Q: What are the starting sequences, and how does the design sit?

A: The target is the copper chaperone PCu(A)C from Bacteria candidate phyla, possibly one domain of it: MTPGRRRRTVGRGTVGLALVLLLGGCVYYPTVGDLGGVRLLPERGRVVRNGDGALFFVDITSTGKSKDVLVRAETPIAKRAQILSPSGEPLARLQIPGTSFVRLHPGGERVVLLDLTRELKAGEVVIVTLFFEKSGAIGVVSAVE

The starting design is a 78-residue minibinder: QESEEEKKKRKKKEKKFRKELMKELYKRTKGKDPELIKELDSDLIKIQEEYSSVASPESIYDAFKDYIDFIFKERLSQ

A model of the two together, with the target as the first chain:
């Protein structure tokens, strides 16, 4: 990644519009937010078909000192999305500690996408929007596998 | 492997799609946030480049169109 990339942080630029749009960034890939010590970078989003639905996986790097909490996911390609524990139980909240790396993957936490609104084909991309308590909404560009 | 001619066609299509998405954003924001539109255009260029070996320009366009529609529908349904 490019941790030294210079950004023009002028007041309420991206964050201000994100608040108008859902209290988060409307950035596509990967998203970086600096909100009072929270700085999240989701990367390598992917969606894999699973029965009549799909699973979403992503790597989340937090470079800020403060924690955040993932509370919801939404995407146009599914009517419902649910965060799951490694055992497949619904999770209401997934902790993202400060200065951490959290991986959503097949053997761990993941997001199930239910009631797909269209056929998913390998070679497509979709955007899965993650909702965090502090960072707000972050759109994750995800390859369909 | 992509030929030079195929690359030229893809780049032309990518540019056309970016213009269409930025026009949509301009309409939805009522022209009030040109800095955001410029930043998103820059981000979309990067995404088209990074995903060109994985996804078609049409698929990237459709994903972003859906995302834009989602963002503005979510806001309005509040």
């Amino acid at each position: 990644m490019t941790p030294g990339r210079r950004r023009r942080t002028v007041g309420r630029g991206t964050v201000g519009l994100a608040l108008v749009l859902l209290l988060g960034g409307c950035v596509y890939y990967p998203t970086v937010g600096d909100l009072g010590g929270v700085r999240l970078l989701p990367e390598r989003g992917r969606v894999v078909r699973n029965g009549d639905g799909a699973l979403f996986f992503v790597d989340i790097t937090s470079t800020g000192k403060s924690k955040d909490v993932l509370v919801r996911a939404e995407t146009p390609i599914a009517k419902r999305a649910q965060i799951l524990s490694p055992s497949g139980e619904p999770l209401a909240r997934l902790q993202i500690p400060g200065t951490s790396f959290v991986r959503l993957h097949p053997g761990g936490e993941r997001v199930v996408l239910l009631d797909l609104t269209r056929e998913l084909k390998a070679g497509e991309v979709v955007i899965v929007t993650l909702f965090f308590e502090k960072s707000g909404a972050i759109g994750v560009v995800s390859a369909v596998e | 492997q992509e030929s030079e001619e195929e690359k030229k066609k893809r780049k032309k299509k990518e540019k056309k799609f970016r213009k269409e998405l930025m026009k949509e954003l301009y309409k939805r924001t009522k022209g009030k946030d040109p800095e955001l539109i410029k930043e998103l255009d820059s981000d979309l260029i990067k995404i088209q480049e990074e995903y060109s070996s994985v996804a078609s320009p049409e698929s990237i366009y459709d994903a972003f169109k859906d995302y834009i529609d989602f963002i503005f529908k979510e806001r309005l349904s509040q």

All structures and binding effects here are predicted from modelled interfaces rather than measured. The binder's second and third helices lie against a target strand surface that includes Val125, Ile127, Phe131 and Val141. Binder Tyr51 and Ser59 hydrogen-bond to the target's backbone. Each round makes replacements in the incumbent, the best binder so far.

Q: Binder Tyr67, in helix 3, rests on target Ile127 and Gly139. Could Tyr67→Phe boost binding?

A: No, predicted binding stays level, and the starting design remains the incumbent. Phenylalanine keeps those contacts, though the binder shifts and its Ile60 leaves target Val125. The hydroxyl seems dispensable in this pose.

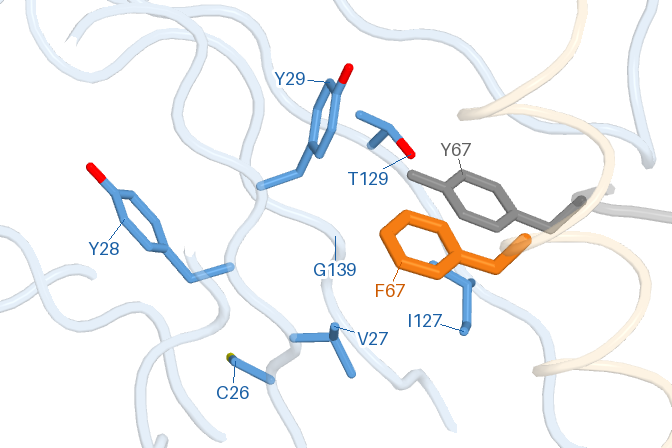
Tyr67→Phe near target Ile127 and Gly139, with the old side chain gray, the new one orange and target residues blue. The close-ups each come from a single predicted structure, whose polar contacts are dashed; a bond that most other predictions lack is treated as absent in the text.

Q: In helix 3, Ile60 touches target Val125, and Phe64 touches target Ile127 and Val141. Glu50, in helix 2, has no steady partner. Does Glu50→Leu with Ile60→Tyr and Phe64→Met gain or lose affinity?

A: It loses a great deal of predicted affinity, and no reliable pose emerges. Reshaping the nonpolar core of the interface may spoil the fit, but no single replacement can be blamed.

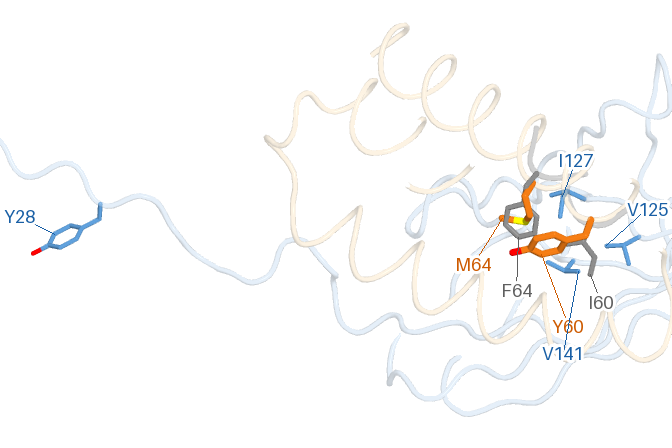
Phe64→Met and Ile60→Tyr near target Val125, Ile127 and Val141.

Q: In helix 2, Leu36 touches target Leu17, and Glu39 has no regular contact. Tyr51 lies on target Val125 and Val141, bonding to the latter's backbone. True or false: Leu36→Arg, Glu39→His and Tyr51→Arg make a weaker binder.

A: True, it is predicted to be far weaker, with no dependable placement. Bringing charged arginines to nonpolar contacts is a plausible cause.

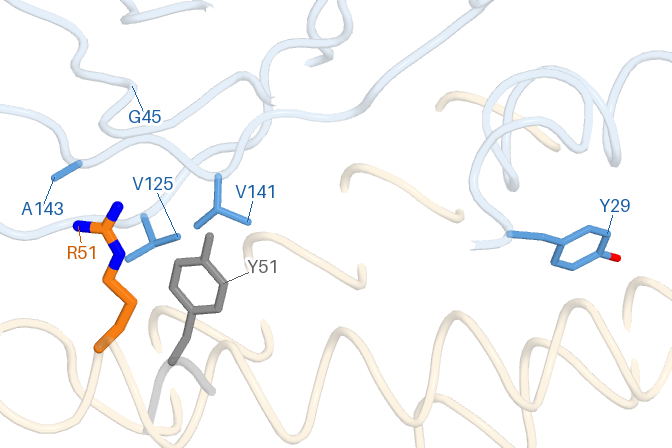
Tyr51→Arg near target Val125, Val141 and Ala143.

Q: Glu39 and Asp43 in helix 2 and Arg75 in helix 3 all lack steady target contacts. Say we engineer in Glu39→Ser, Asp43→Ser and Arg75→Leu. Gain, loss, or no real change?

A: A predicted gain, and this becomes the incumbent. The binder shifts, with Ser43 meeting target Val27 and Leu75 settling on target Tyr29 and Phe131. Ser39 finds no partner, and Leu36 leaves target Leu17. Uncharged side chains probably suit these nonpolar patches better, though the credit belongs to the set.

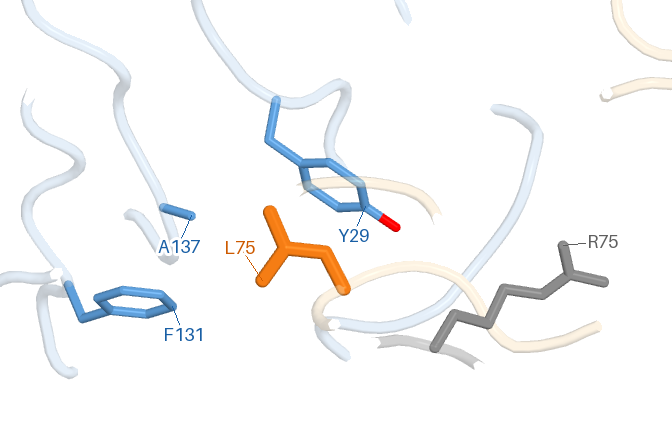
Arg75→Leu near target Tyr29 and Phe131, with the old binder laid onto the new pose.

Q: Asp33 sits in a binder loop with no lasting target contact. Is it true that Asp33→His leaves binding unaffected?

A: No, predicted binding drops. Histidine makes no steady contact either, but the pose moves and binder Ala63 loses target Ile127. The effect may be indirect, perhaps through the loop's shape.

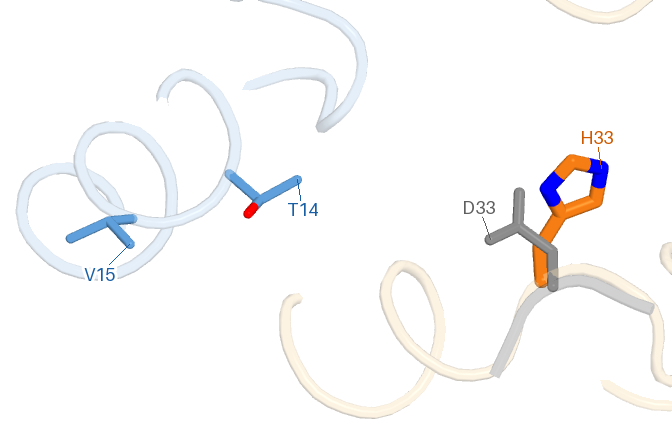
Asp33→His with target Thr14 and Val15.

Q: Glu50 grazes target Gly24 and Gly25. In helix 3, Ser59 bonds to the backbone of target Val125, and Leu76 rests on target Tyr29. Could Glu50→Gln, Ser59→Trp and Leu76→Tyr cost the binder some grip?

A: Yes, the predicted grip loosens sharply, leaving no trustworthy pose. Tryptophan may be too bulky where serine approaches the backbone, but the other replacements could contribute.

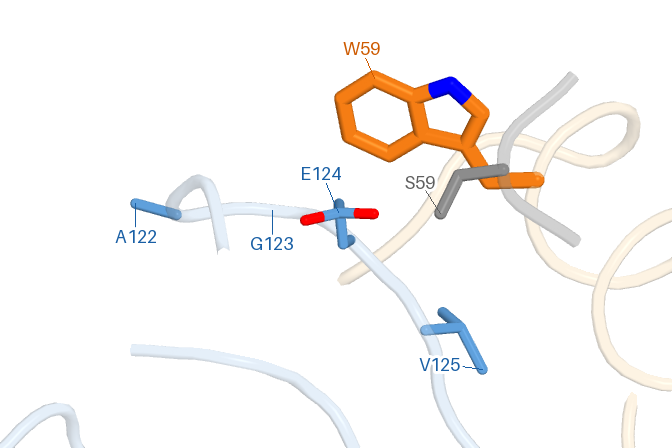
Ser59→Trp near target Gly123, Glu124 and Val125.

Q: Ser42, in helix 2, has no steady partner on the target. Could Ser42→Tyr strengthen binding?

A: No, binding is expected to stay about level, so the incumbent stands. The pose shifts, but the ring finds no lasting contact, which probably explains why it adds nothing.

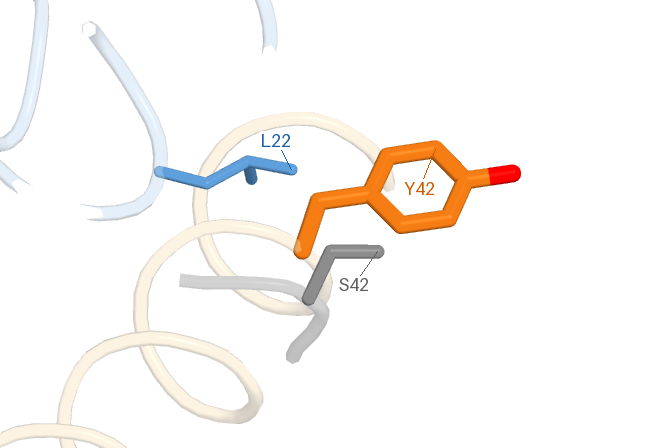
Ser42→Tyr with target Leu22.

Q: Phe70, in helix 3, lies on target Glu74, Thr129 and Phe131. Leu75 touches target Tyr29 and Phe131, and Glu50 skims target Gly24 and Gly25. Does Glu50→Thr with Phe70→Trp and Leu75→Ala gain or lose affinity?

A: It loses heavily in the prediction and has no convincing pose. A larger ring could crowd the patch around target Phe131 while alanine leaves a gap, although neither is isolated here.

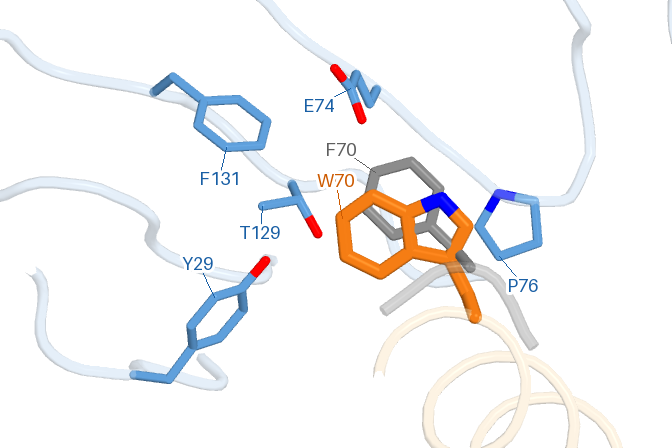
Phe70→Trp near target Glu74, Thr129 and Phe131.

Q: Asp33 and helix 2's Glu35 have no steady contacts, while Tyr51 holds target Val125 and Val141. True or false: Asp33→His, Glu35→Phe and Tyr51→Gly weaken binding.

A: True, predicted binding is much weaker. Phe35 reaches target Tyr28, but Gly51 retains none of tyrosine's contacts, and Ala63 slips off target Ile127. Losing the ring and its hydrogen bond probably matters, though Asp33→His is already unfavorable alone.

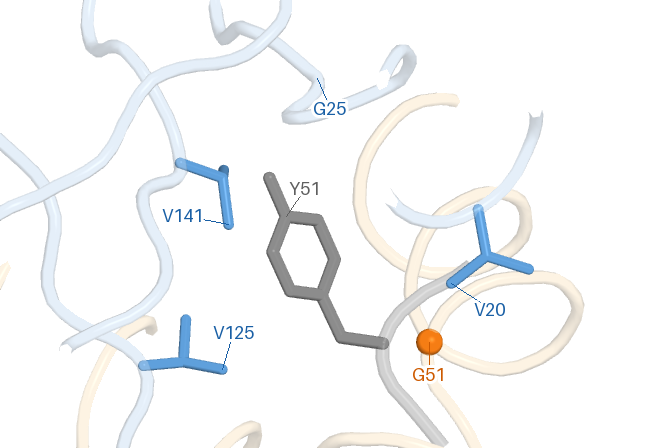
Tyr51→Gly near target Gly25, Val125 and Val141.

Q: Ser59 hydrogen-bonds to the backbone of target Val125. With Ser59→Asn alone, is there a gain, a loss, or no real change?

A: A predicted loss. The binder moves, and asparagine leans on target Glu124 without making that bond. Serine's short reach seems to suit this spot, which also fits the result with tryptophan.

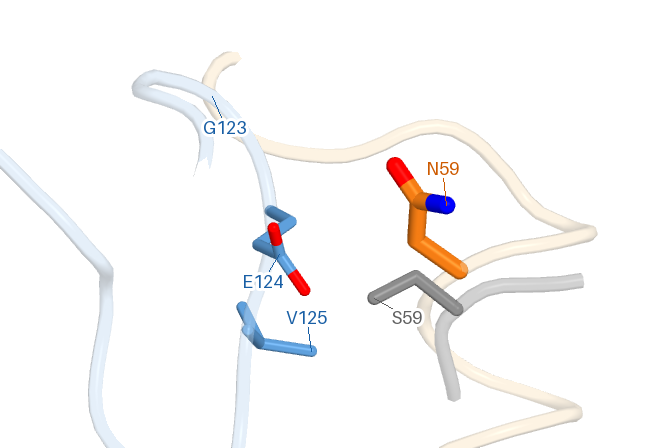
Ser59→Asn near target Glu124 and Val125.

Q: Ala55, in the loop between helices 2 and 3, sits against target Val125. Would Ala55→Asn leave binding unaffected?

A: No, predicted binding falls steeply, and no reliable pose remains. A larger, polar side chain probably fits poorly where a methyl group meets the valine.

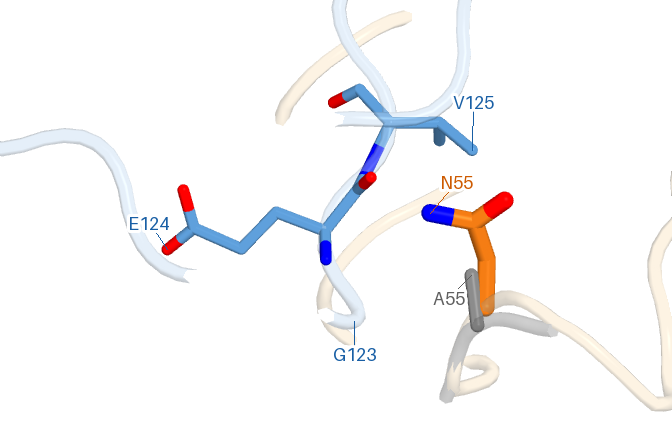
Ala55→Asn near target Gly123, Glu124 and Val125, with the variant laid onto the earlier design's pose.

Q: Phe70 covers target Glu74, Thr129 and Phe131. Could Phe70→Met loosen the grip?

A: Yes, the modelled grip loosens. In a shifted pose, methionine trades those partners for target Pro76. Both methionine and phenylalanine are nonpolar, so the flat ring's shape probably counts.

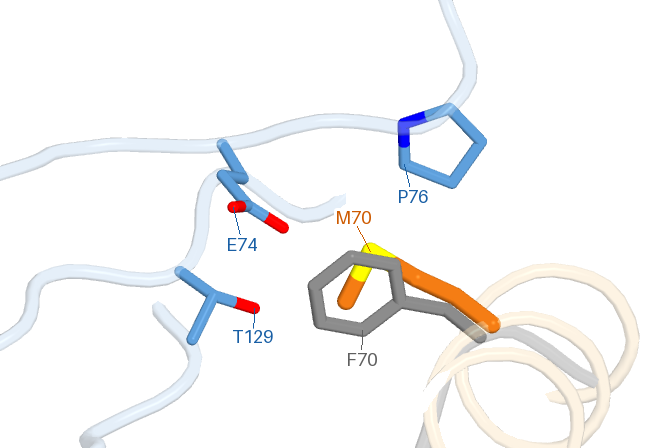
Phe70→Met near target Glu74, Pro76 and Thr129, with the old binder laid onto the new pose.

Q: Ile60 now only brushes target Val125. Could Ile60→Met boost binding?

A: No, it is predicted to reduce binding. Methionine does press against that valine, but the binder moves and Ala63 loses target Ile127. A closer contact here may come at the expense of the helix's overall seating.

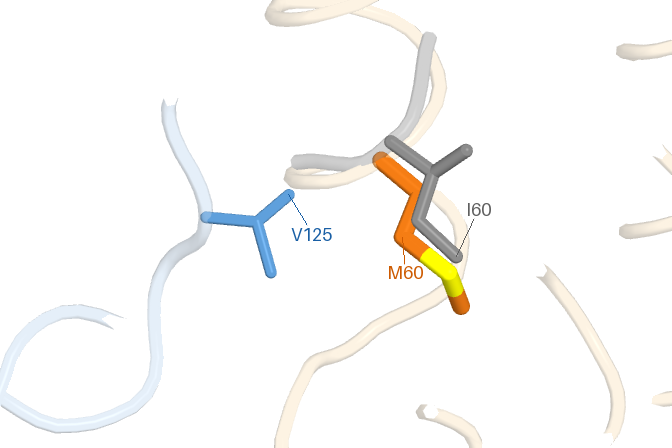
Ile60→Met beside target Val125.

Q: Tyr67 now touches target Val27, Ile127 and Gly139 and bonds to Val27's backbone. Phe70 lies on target Glu74, Thr129 and Phe131, and Glu35 has no regular partner. Does Glu35→Lys with Tyr67→Gln and Phe70→Met gain or lose affinity?

A: It loses a lot of predicted affinity. Gln67 hydrogen-bonds to target Tyr29 and Thr129 and keeps Ile127, Met70 moves to target Pro76, and Lys35 stays unengaged. Binder Leu36 and Leu40 pick up target Leu19 and Leu22. These new contacts apparently cannot make up for the missing rings.

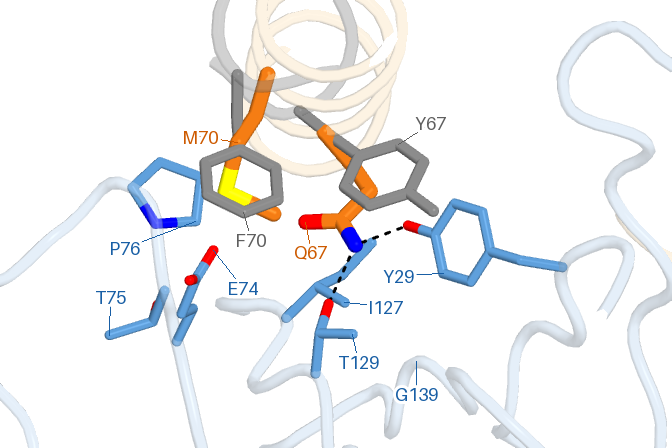
Tyr67→Gln and Phe70→Met near target Tyr29, Pro76, Ile127 and Thr129.

Q: Asp62, in helix 3, makes no steady target contact. True or false: Asp62→Lys makes a weaker binder.

A: False, it is predicted to bind more strongly and becomes the incumbent, on top of Ser39, Ser43 and Leu75. Lysine lies against target Arg118. Its long carbon chain may provide useful packing, but the two positive charges should repel, so the contacts do not fully explain the gain.

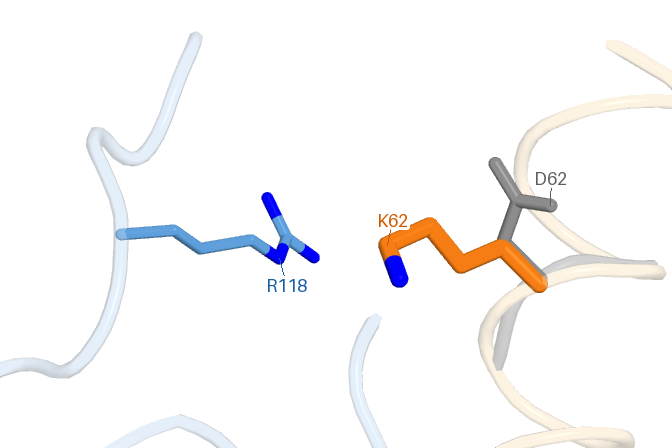
Asp62→Lys beside target Arg118.

Q: Asp33 has no steady partner, Glu35 grazes target Pro30, and Tyr67 rests on target Val27, Ile127 and Gly139. Say we combine Asp33→His, Glu35→Lys and Tyr67→Phe. Gain, loss, or no real change?

A: A large predicted loss. His33 and Lys35 have no lasting contacts, and Phe67 keeps only target Ile127. As the pose shifts, Ser43 leaves target Val27, and Leu75 and Leu76 leave target Tyr29. Losing that stretch of strand probably hurts, whichever replacement is responsible.

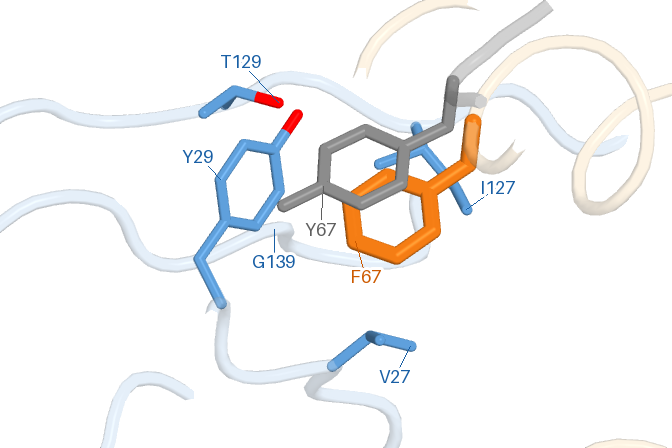
Tyr67→Phe near target Val27, Ile127 and Gly139.

Q: Ser42 is unengaged, helix 3's Asp66 touches target Pro76, and Tyr67 touches target Val27, Ile127 and Gly139. Would Ser42→Lys, Asp66→Glu and Tyr67→Phe leave binding unaffected?

A: No, computed binding drops. Glu66 keeps its contact and adds a salt bridge to target Arg118, while Lys42 finds no partner. However, Phe67 and Ser43 both lose target Val27, and Ile47 loses target Gly25. Tyrosine's hydroxyl may matter more in this pose than at the start, but it is not tested alone here.

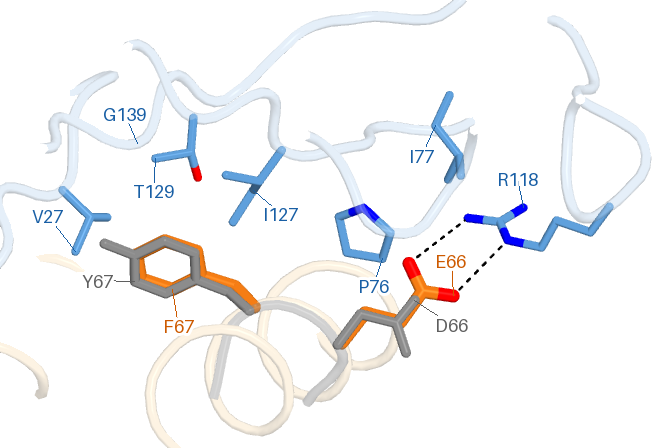
Tyr67→Phe and Asp66→Glu near target Val27, Pro76, Arg118 and Ile127.

Q: Asp33 lacks a steady contact, helix 2's Leu40 brushes target Val27, and Phe70 covers target Glu74, Thr129 and Phe131. Could Asp33→His, Leu40→Ile and Phe70→Met cost some grip?

A: Yes, the predicted grip loosens greatly. His33 and Ile40 make no steady contact, and Met70 keeps only target Thr129. Leu75 loses target Phe131, and Leu76 loses target Tyr29. Asp33→His and Phe70→Met are each unfavorable alone, so their costs may add up.

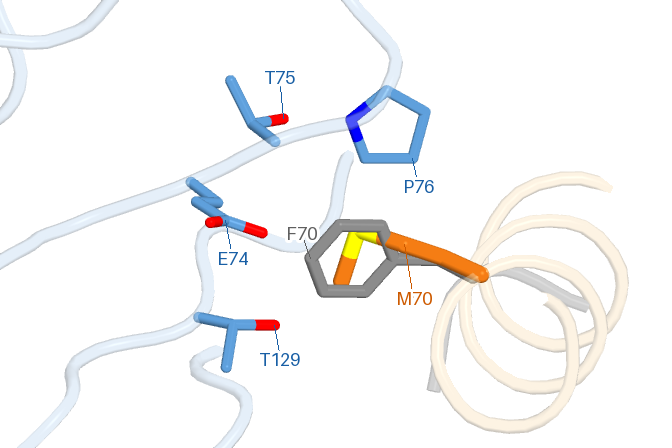
Phe70→Met near target Glu74, Pro76 and Thr129, with the old binder laid onto the new pose.

Q: Binder Glu74, in helix 3, sits near a like charge, the target's own Glu74. Asp66 touches target Pro76, and Asp33 has no regular partner. Could Asp33→His, Asp66→Glu and Glu74→Met boost binding?

A: No, they are predicted to reduce it. Met74 reaches target Phe131 and Glu66 forms a salt bridge with target Arg118, while His33 stays unengaged. But the binder shifts, and its Leu36, Ile47 and Ala63 lose target Pro30, Gly25 and Ile127, respectively. The cost of Asp33→His could be masking a benefit from the others.

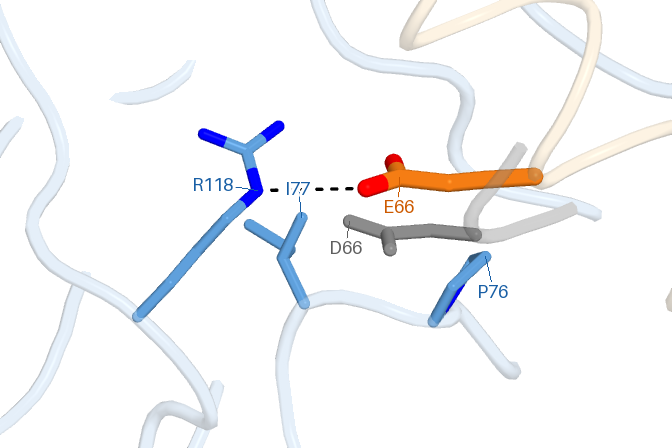
Asp66→Glu near target Pro76, Ile77 and Arg118.

Q: Which design is best overall?

A: The one carrying Glu39→Ser, Asp43→Ser, Asp62→Lys and Arg75→Leu. Its modelled interface is confident, and it is predicted to bind far better than the starting design.

Its sequence is: QESEEEKKKRKKKEKKFRKELMKELYKRTKGKDPELIKSLDSSLIKIQEEYSSVASPESIYKAFKDYIDFIFKELLSQ

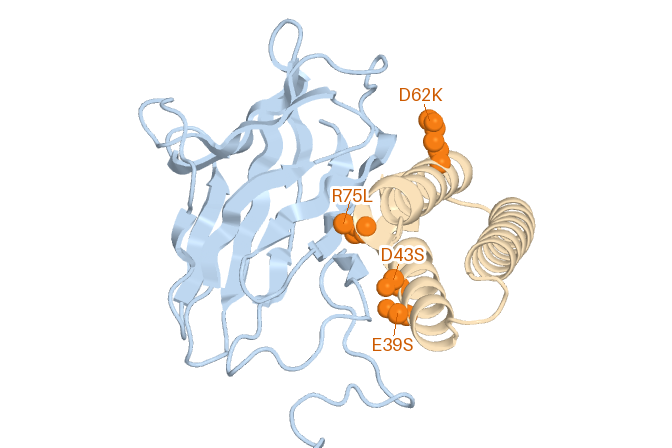
The final complex, with the target pale blue, the binder pale orange and side chains that differ from the start as orange spheres.

Q: What does this target want from a binder?

A: The predictions favor close, mostly nonpolar packing across its strands. Binder Tyr51, Phe64, Tyr67 and Phe70 lay aromatic rings over target Val141, Val27, Ile127 and Phe131, with the clearest evidence for a ring at position 70. Around target Val125, they favor a small Ala55, a short Ser59 that bonds to the backbone, and isoleucine over methionine at binder position 60.

At the edges, they favor Ser39, Ser43 and Leu75 as a set, which in the final model meet target Pro30, Val27, Tyr29 and Phe131. They also favor lysine over aspartate at binder position 62, for uncertain reasons.

They argue against histidine at binder position 33, larger side chains at 55 and 59, and giving up the interface rings. A new salt bridge or hydrogen bond is not enough, in these models, when the same design loses its packing on the strands.